# Fitting a nanobody to a DUF1508 protein from Larkinella

A tryptophan on one strand of this target offers a broad, flat ring for a binder to lean against. Isoleucines, a histidine and acidic loops complete the site. The target is a DUF1508 domain-containing protein from Larkinella, possibly just one domain of it, and the binder is a nanobody.

Target sequence: MYFIIEEAKSPSHYQVRLMTEKHQPLMNSELLSSKDACHRCIRMVKRAAAHTDNFIRWDIDKHCFNLHYGDDSQMIGAIKYKSAADRDEAINTSRLAIIEAPVEDYTTSMRQAA

Starting nanobody: EVKLVESGGGLVQPGGSLRLSCAASGSIYPLARMGWYRQTPGKQRDLVADINSVGSTNYGDSVKGRFTISRDNTKNTVYLQMNSLKPEDTAVYYCYGRASRYVQYWGQGTQVTVSS

Co-folded model of the target and the binder:
């Protein structure tokens, strides 16, 4: 599990994605205004993941979860689970892996938005 | 797009109670913050109460202790329990939702009238 920082399609905006080992997005941030905001997002997300109460379950179409990491800020779950049990297992397996996850900056090495 | 749909307004006597509801439709996940503003004739909108996705709340000074905000993330809905209503609580109550720092939504408003 690892974080990526990339340039968004929207000019002068960035996004943080939390990736699985299979290179699939687990969770995405909202648009962020700078790379400094991306790094702060990642630090806050790692801190938030230590507390199960920050994992917000939702079941509108499928079973999903978000991670609350600031007053008005959350990582939005991108994986739709077939059951609530599978979603809850994904929360449990992700908590410690998030805390230890390395960061890859795709904006510096490749100009990823191009 | 997110749509905010309000219900529960009406006419009530002083000292009475009302419960407002606001459901966010068109969203596939709980909004980061939801709440209520109110507007009296000739004045700007004032914060009544808001609540984030983990239940942290803010209240306007004039309603603190009388109003209680809550939310149900599974229904993407915010509630305002209004007790001990006073004539000065008479206003249009607007539901408010924030998906992010840059994206906010407003309901059309519901009238609350506190009068004998």
């Amino acid at each position: 599990m690892y974080f990526i920082i990339e340039e968004a399609k929207s000019p002068s905006h960035y996004q943080v994605r939390l990736m699985t080992e299979k290179h699939q997005p687990l969770m995405n941030s909202e648009l962020l205004s700078s790379k400094d905001a991306c790094h702060r997002c990642i630090r806050m997300v790692k801190r938030a993941a230590a507390h199960t109460d920050n994992f917000i379950r939702w079941d509108i179409d499928k079973h999903c979860f978000n991670l609350h990491y600031g007053d008005d800020s959350q990582m939005i779950g991108a994986i739709k689970y077939k059951s609530a049990a599978d979603r809850d297992e994904a929360i449990n397996t992700s908590r410690l892996a998030i805390i230890e996850a390395p960061v890859e900056d795709y904006t510096t090495s490749m100009r990823q938005a191009a | 797009e997110v749509k905010l749909v309000e219900s529960g307004g009406g006419l009530v006597q002083p000292g009475g109670s009302l419960r407002l509801s606001c459901a966010a439709s068109g969203s596939i996940y709980p909004l980061a913050r939801m709440g209520w503003y109110r507007q009296t004739p000739g004045k700007q909108r004032d914060l009544v109460a808001d609540i984030n996705s983990v239940g942290s709340t803010n209240y306007g000074d004039s309603v603190k202790g009388r109003f209680t905000i809550s939310r149900d993330n599974t229904k993407n809905t915010v509630y305002l329990q209004m007790n001990s209503l006073k004539p000065e609580d008479t206003a249009v109550y607007y539901c408010y939702g924030r998906a992010s720092r840059y994206v906010q939504y407003w309901g059309q408003g519901t009238q609350v009238t506190v009068s004998s």

All structures and binding effects here are computed, not measured. Numbering runs sequentially along each chain, without an antibody scheme. Each trial changes the incumbent, the best design so far.

At the start, the binder's CDR1 loop lies against target Ile56, Trp58 and Ile76 and reaches Asp71 and Asp72. CDR2 meets target His68, while CDR3 meets target Glu30 and Asp72.

## Trial 1: Arg101His + Tyr102Asn

In the binder's CDR3, Arg101 has no steady contact and Tyr102 only grazes target His13 and Leu31. In this variant, the predicted interaction is strengthened, and it becomes the incumbent. His101 hydrogen-bonds to target Glu30 and Ser73 and rests against Asp72, while Asn102 makes only light contact. The shorter polar residues may fit these loops better, though their contributions cannot be separated.

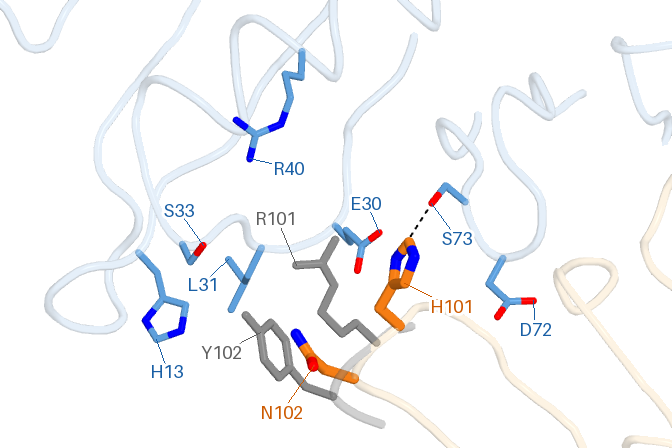
Arg101His + Tyr102Asn near target Glu30, Leu31, Asp72 and Ser73, with old side chains gray, new ones orange and target residues blue. The close-ups each come from a single predicted structure, whose polar contacts are dashed; the description keeps to bonds found in a majority of the models.

## Trial 2: Val54Lys + Ser100Ile

Binder Val54 leans on target His68, and binder Ser100 on target Glu30. Predicted binding seems far weaker than the incumbent's. No reliable pose emerges, so contacts cannot explain the drop.

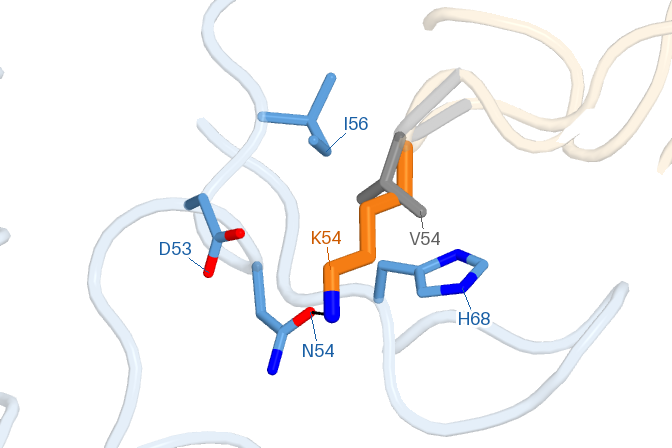
Val54Lys near target Asp53, Asn54, Ile56 and His68.

## Trial 3: Tyr29Val + Ser53Met

Binder Tyr29 lies against target Trp58 and Ile76, while binder Ser53 brushes target Ile56, His68 and Gln74. The interface is predicted to bind far worse, with no trustworthy placement. Losing the aromatic ring could matter, as could crowding by methionine.

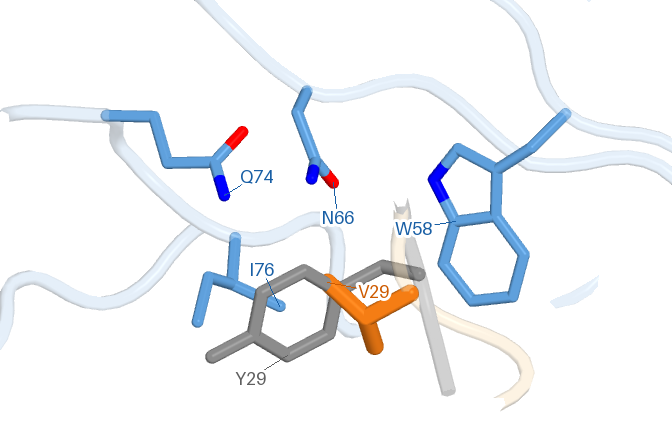
Tyr29Val near target Trp58, Asn66, Gln74 and Ile76.

## Trial 4: Arg33Lys

Binder Arg33, in CDR1, forms a salt bridge with target Asp72. Under this variant, interaction is expected to be favoured, and the change is kept. Lys33 touches both target aspartates and bridges to Asp71. Binder Ala32 and Asn52 gain contacts, although His101 loses a hydrogen bond to target Glu30. The slimmer cation may let its neighbours settle closer.

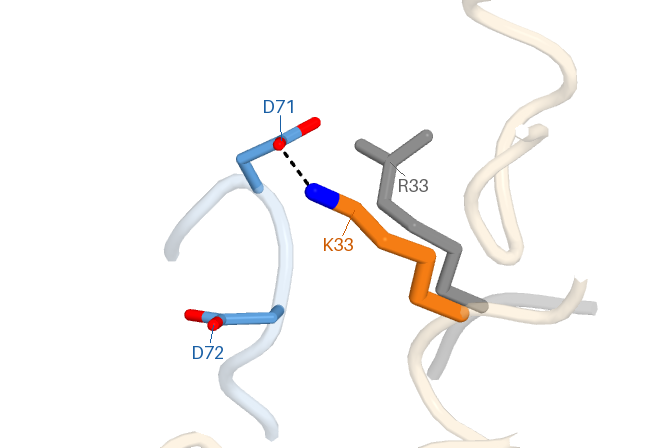
Arg33Lys beside target Asp71 and Asp72.

## Trial 5: Ser100Asn

Binder Ser100 touches and hydrogen-bonds to target Glu30. The change has essentially no predicted effect, so the incumbent stays. Asn100 still touches Glu30 but bonds to the backbone of target Gln74 instead, apparently an even trade.

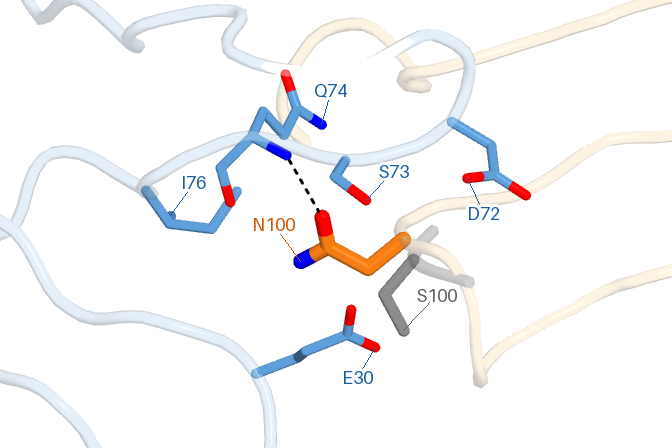
Ser100Asn among target Glu30, Asp72, Gln74 and Ile76.

## Trial 6: Ile28Leu + Ser100Asn

Binder Ile28, in CDR1, just reaches target Ile60, and Ser100 still bonds to target Glu30. The modelled interaction is strengthened, and both changes carry forward. Leu28 nestles against target Trp58 and Ile60, while Asn100 touches Glu30 and Gln74 and bonds to the latter's backbone. Since Ser100Asn alone is neutral, leucine's better hydrophobic fit probably supplies the gain, though the two may cooperate.

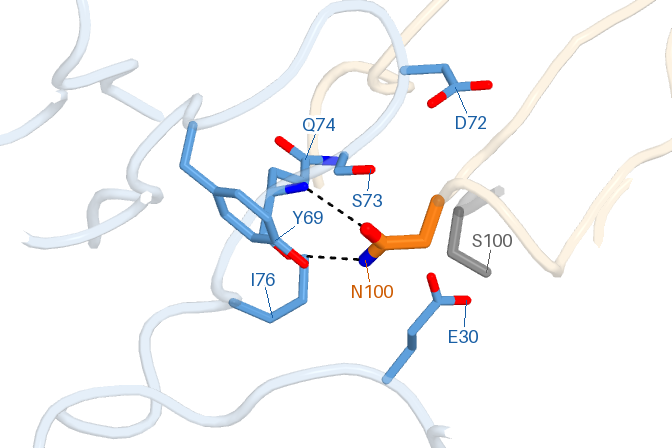
Ser100Asn near target Glu30, Tyr69, Gln74 and Ile76.

## Trial 7: Ser53Asn + Arg98Lys + Val103Asn

Binder Ser53 touches target Ile56 and hydrogen-bonds to His68. In CDR3, Arg98 pairs with target Asp72, and Val103 skims target Glu30. Computed binding seems stronger than the incumbent's, so all three changes stay. Asn53 bonds to both His68 and Gln74, Lys98 keeps the salt bridge, and Asn103 has no steady contact. An amide spanning two partners plausibly helps, but no change is isolated.

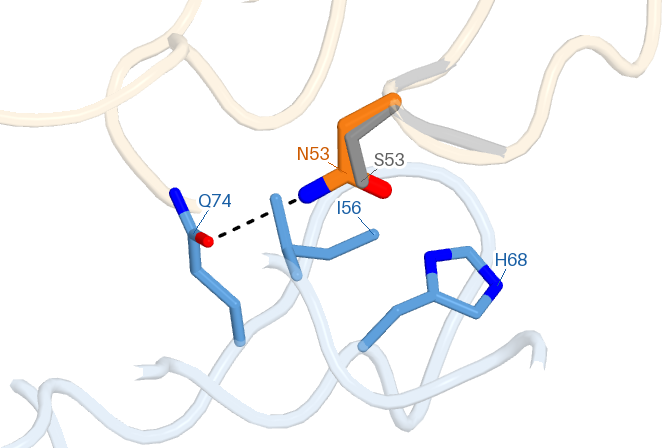
Ser53Asn beside target Ile56, His68 and Gln74.

## Trial 8: Leu31Ser

The binder's Leu31, in CDR1, makes only glancing contact with target Gln74. The variant is predicted to bind far worse and finds no dependable pose. So slight a contact cannot explain this; leucine may instead support the loop's shape.

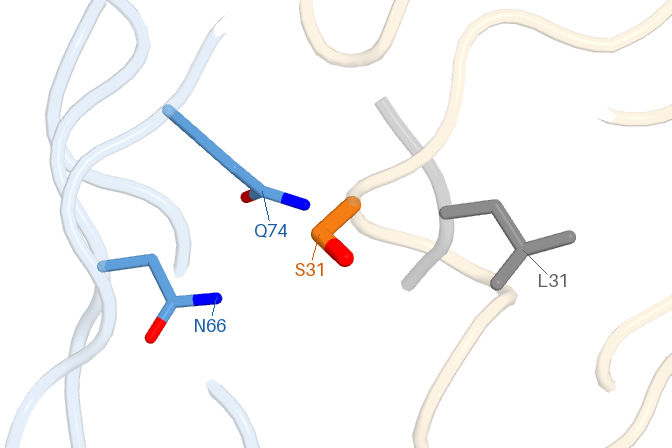
Leu31Ser near target Asn66 and Gln74, with the variant laid onto the earlier design's pose.

## Trial 9: Ser27Ala + Ala32Leu

Binder Ser27 grazes target Ile60, and binder Ala32 sits against target Asp72 and Gln74. Interaction is expected to be strongly disfavoured. Ala27 brushes target Trp58 and Leu32 adds target Ser73, but binder Leu28 and Tyr29 both lose their packing on Trp58. Extra bulk at 32 may displace CDR1.

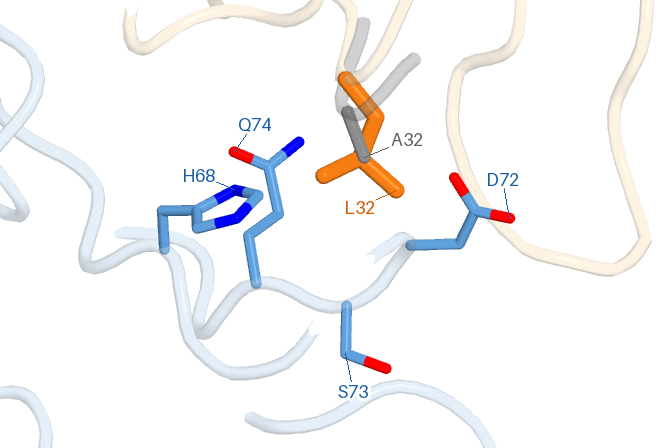
Ala32Leu among target His68, Asp72, Ser73 and Gln74.

## Trial 10: Pro30Ala + Lys98Arg

Binder Pro30 rests on target Ile56 and Trp58, its backbone bonded to Gln74, while binder Lys98 pairs with target Asp72. The predicted effect is unfavorable. Arg98 retains the salt bridge, but Ala30 loses Ile56, and binder Leu28 and Tyr29 stop packing against Trp58. Proline's rigidity may help position the loop.

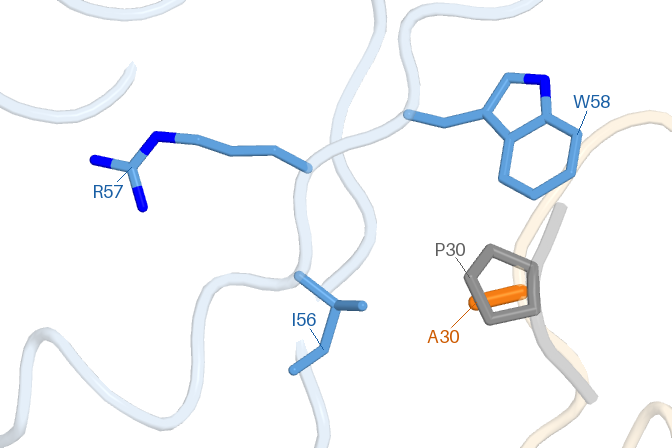
Pro30Ala beside target Ile56, Arg57 and Trp58.

## Trial 11: Leu28Asn + Ala32Pro

Binder Leu28 contacts target Trp58 and Ile60, and Ala32 contacts target Asp72 and Gln74. The modelled interaction is greatly weakened. Asn28 loses Ile60. Pro32 keeps alanine's partners, yet binder Ala99 and Asn100 lose their bonds to Gln74. Both reduced hydrophobic contact and a constrained backbone could contribute.

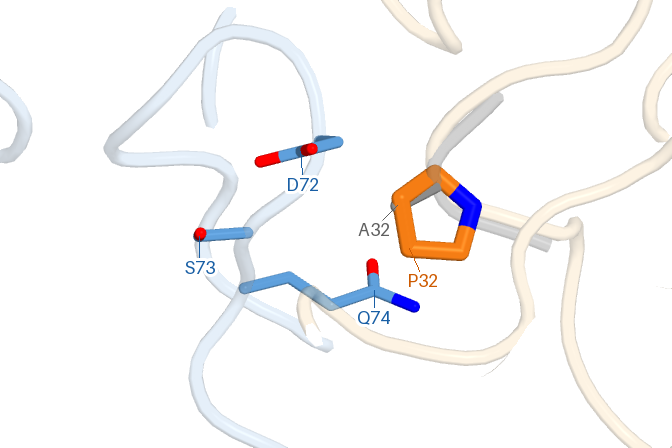
Ala32Pro beside target Asp72, Ser73 and Gln74.

## Trial 12: Tyr29Glu + Asn52Ile

Binder Tyr29 now spans target Trp58, Asn66, Gln74 and Ile76. Binder Asn52 touches target His68 and hydrogen-bonds to Asp71. Predicted binding seems far below the incumbent's, and the pose is uncertain. Glutamate probably suits the hydrophobic patch poorly, and isoleucine's side chain cannot hydrogen-bond.

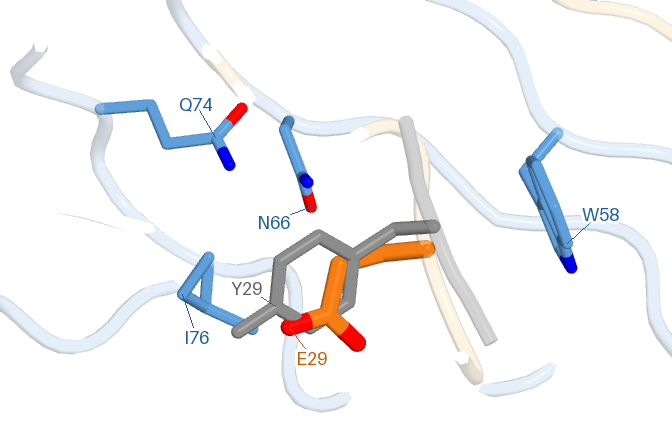
Tyr29Glu near target Trp58, Asn66, Gln74 and Ile76.

## Trial 13: Tyr29Phe + Ala32Ile

Binder Tyr29 and Ala32 both touch target Gln74, tyrosine from the Trp58 side and alanine from the Asp72 side. The interface is computed to bind far worse. Phe29 keeps target Trp58 and Ile76 but loses Asn66 and Gln74. Ile32 adds target His68, while binder Lys33 switches its salt bridge from Asp71 to Asp72. The missing hydroxyl, the added bulk or both may be responsible.

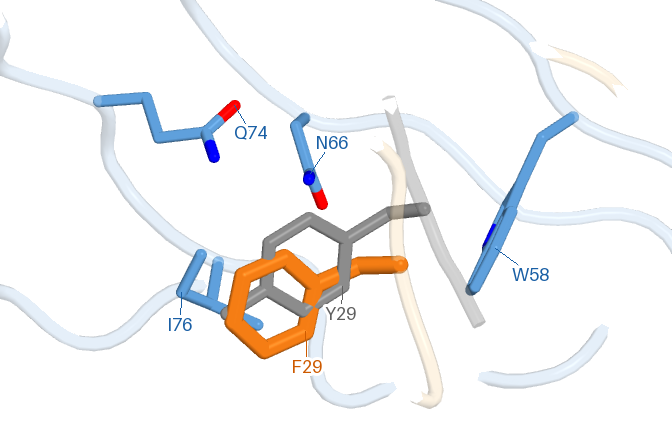
Tyr29Phe near target Trp58, Asn66, Gln74 and Ile76.

## Trial 14: Lys33Arg

Binder Lys33 touches target Asp71 and Asp72, forming a salt bridge with the former. Interaction is predicted to be strongly disfavoured. Arg33 bridges to both aspartates, yet binder Leu28, Tyr29 and Ala32 each lose a contact. Together with trial 4, this suggests that the fit of CDR1 matters more than an extra salt bridge.

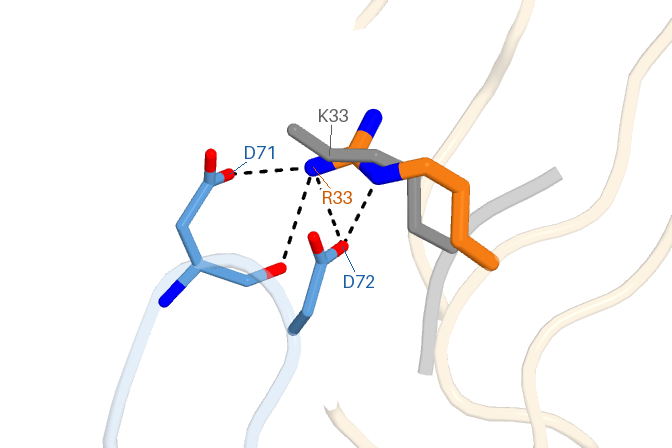
Lys33Arg beside target Asp71 and Asp72.

## Trial 15: Asn53Asp + Asn102Pro

Binder Asn53 touches target Ile56 and bonds to His68 and Gln74. Binder Asn102 bonds to target Glu30 and the backbone of target Leu31. The computed effect is highly unfavorable. Asp53 keeps its hydrogen bonds but loses Ile56, and Pro102 has no steady contact. Proline cannot donate hydrogen bonds, and added negative charge may suit this acidic site poorly.

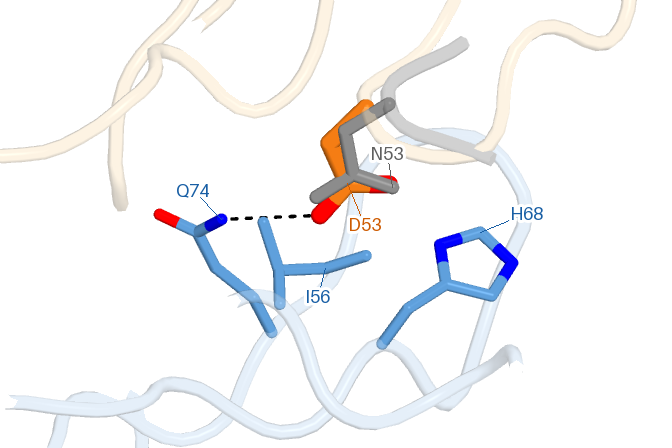
Asn53Asp beside target Ile56, His68 and Gln74.

## Trial 16: Tyr29Phe + Lys98His + Asn102Tyr

Binder Tyr29 lies across the patch around target Trp58, Lys98 pairs with target Asp72, and Asn102 bonds to target Glu30 and Leu31. The predicted interaction is sharply weakened. Phe29 holds only target Ile76, His98 touches Asp72 without a salt bridge, and Tyr102 retains just its backbone hydrogen bond to Glu30. Any of these losses could matter.

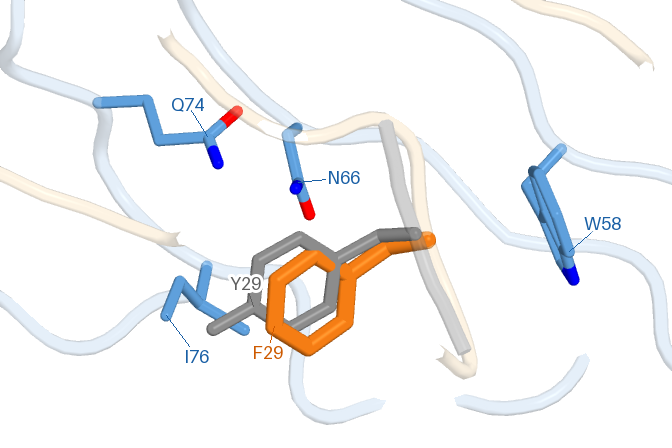
Tyr29Phe near target Trp58, Asn66, Gln74 and Ile76.

## Trial 17: Leu28Gln + Ala32Asp

Binder Leu28 leans on target Trp58 and Ile60, and Ala32 on target Asp72 and Gln74. Modelled binding seems far weaker than the incumbent's, with no convincing pose. Glutamine may cover the hydrophobic surface poorly, and aspartate would likely repel Asp72.

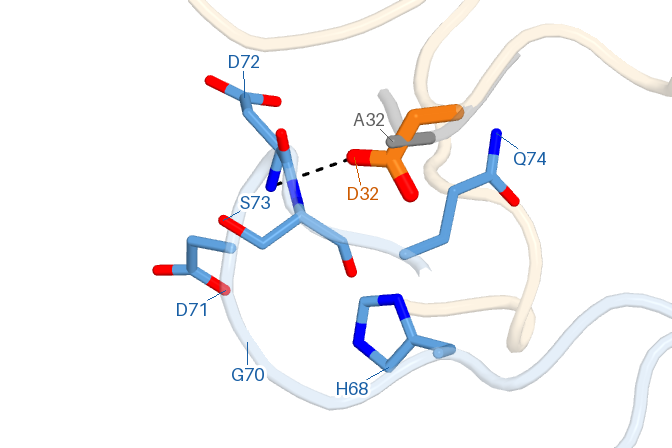
Ala32Asp among target His68, Asp71, Asp72 and Gln74.

## Trial 18: Pro30Arg

Binder Pro30 sits against target Ile56 and Trp58 and bonds to Gln74 through its backbone. The variant is expected to bind far worse. Arg30 keeps that bond but loses both hydrophobic partners, and binder Leu28 leaves target Ile60. This single change suggests that the compact proline ring matters for packing and perhaps loop shape.

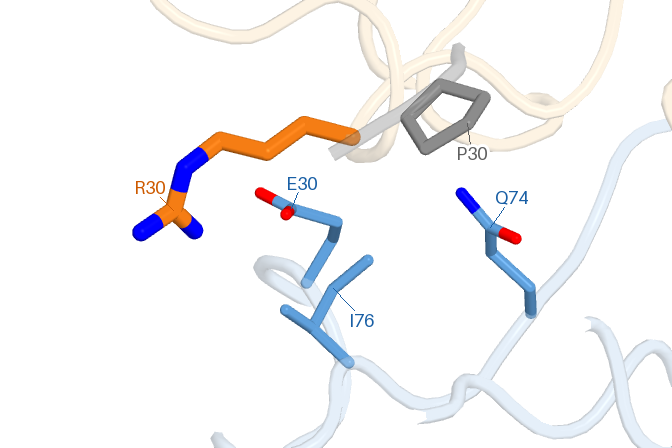
Pro30Arg near target Glu30, Gln74 and Ile76, with the old binder laid onto the new pose.

## Trial 19: Ala32Asp + Asn52Gln + Asn100Ser

Binder Ala32 touches target Asp72 and Gln74, Asn52 bonds to target Asp71, and Asn100 contacts target Glu30 and Gln74. Interaction is predicted to be heavily disfavoured, and no reliable placement appears. Charge repulsion at 32 is again plausible, but the other changes may contribute.

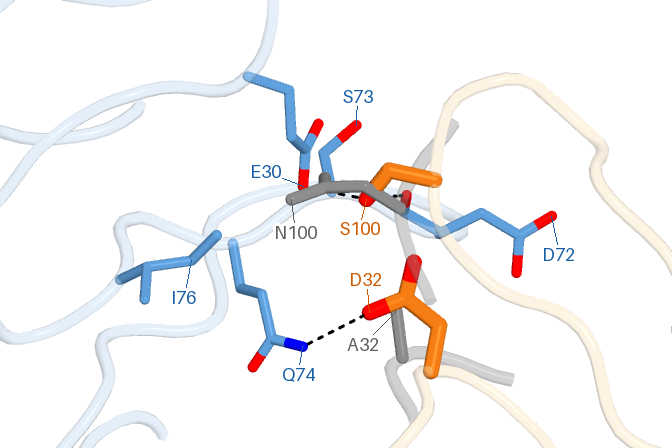
Asn100Ser and Ala32Asp near target Glu30, Asp72, Gln74 and Ile76.

## What this target wants from a binder

The best design comes from trial 7 and carries Ile28Leu + Arg33Lys + Ser53Asn + Arg98Lys + Ser100Asn + Arg101His + Tyr102Asn + Val103Asn. Its interface is confidently modelled, and its predicted binding is far better than the starting nanobody's.

Final nanobody: EVKLVESGGGLVQPGGSLRLSCAASGSLYPLAKMGWYRQTPGKQRDLVADINNVGSTNYGDSVKGRFTISRDNTKNTVYLQMNSLKPEDTAVYYCYGKANHNNQYWGQGTQVTVSS

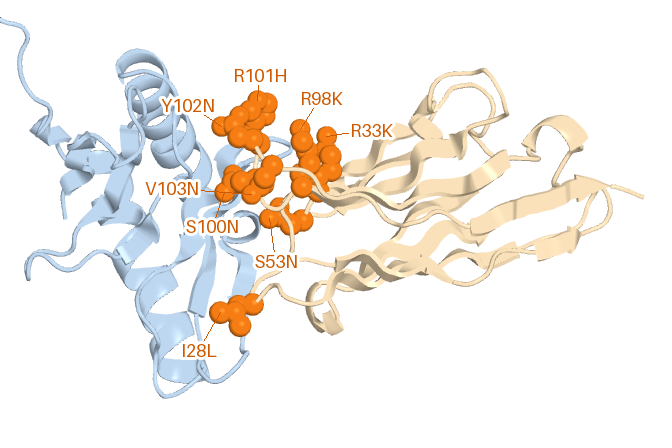
The whole final complex, with the target pale blue, the binder pale orange and side chains that differ from the start as orange spheres.

The predictions favor a CDR1 that covers target Ile56, Trp58, Ile60 and Ile76 with leucine at 28, tyrosine at 29 and proline at 30, backed by leucine at 31. At target Asp71 and Asp72, they favor small alanine at binder position 32, lysine over arginine at 33, and a positive charge at 98.

Elsewhere, the favored design uses neutral hydrogen-bonding side chains. Binder Asn52 and Asn53 engage target His68, Asp71 and Gln74, while binder Asn100, His101 and Asn102 engage target Glu30, Leu31, Asp72 and Gln74.

The predictions argue against bulk at 32, new acidic residues, polar replacements at 28 and 31, and giving up Tyr29 or Pro30. Much of that evidence comes from combined changes, so the firmest preferences are at 30, 31 and 33, each tested alone.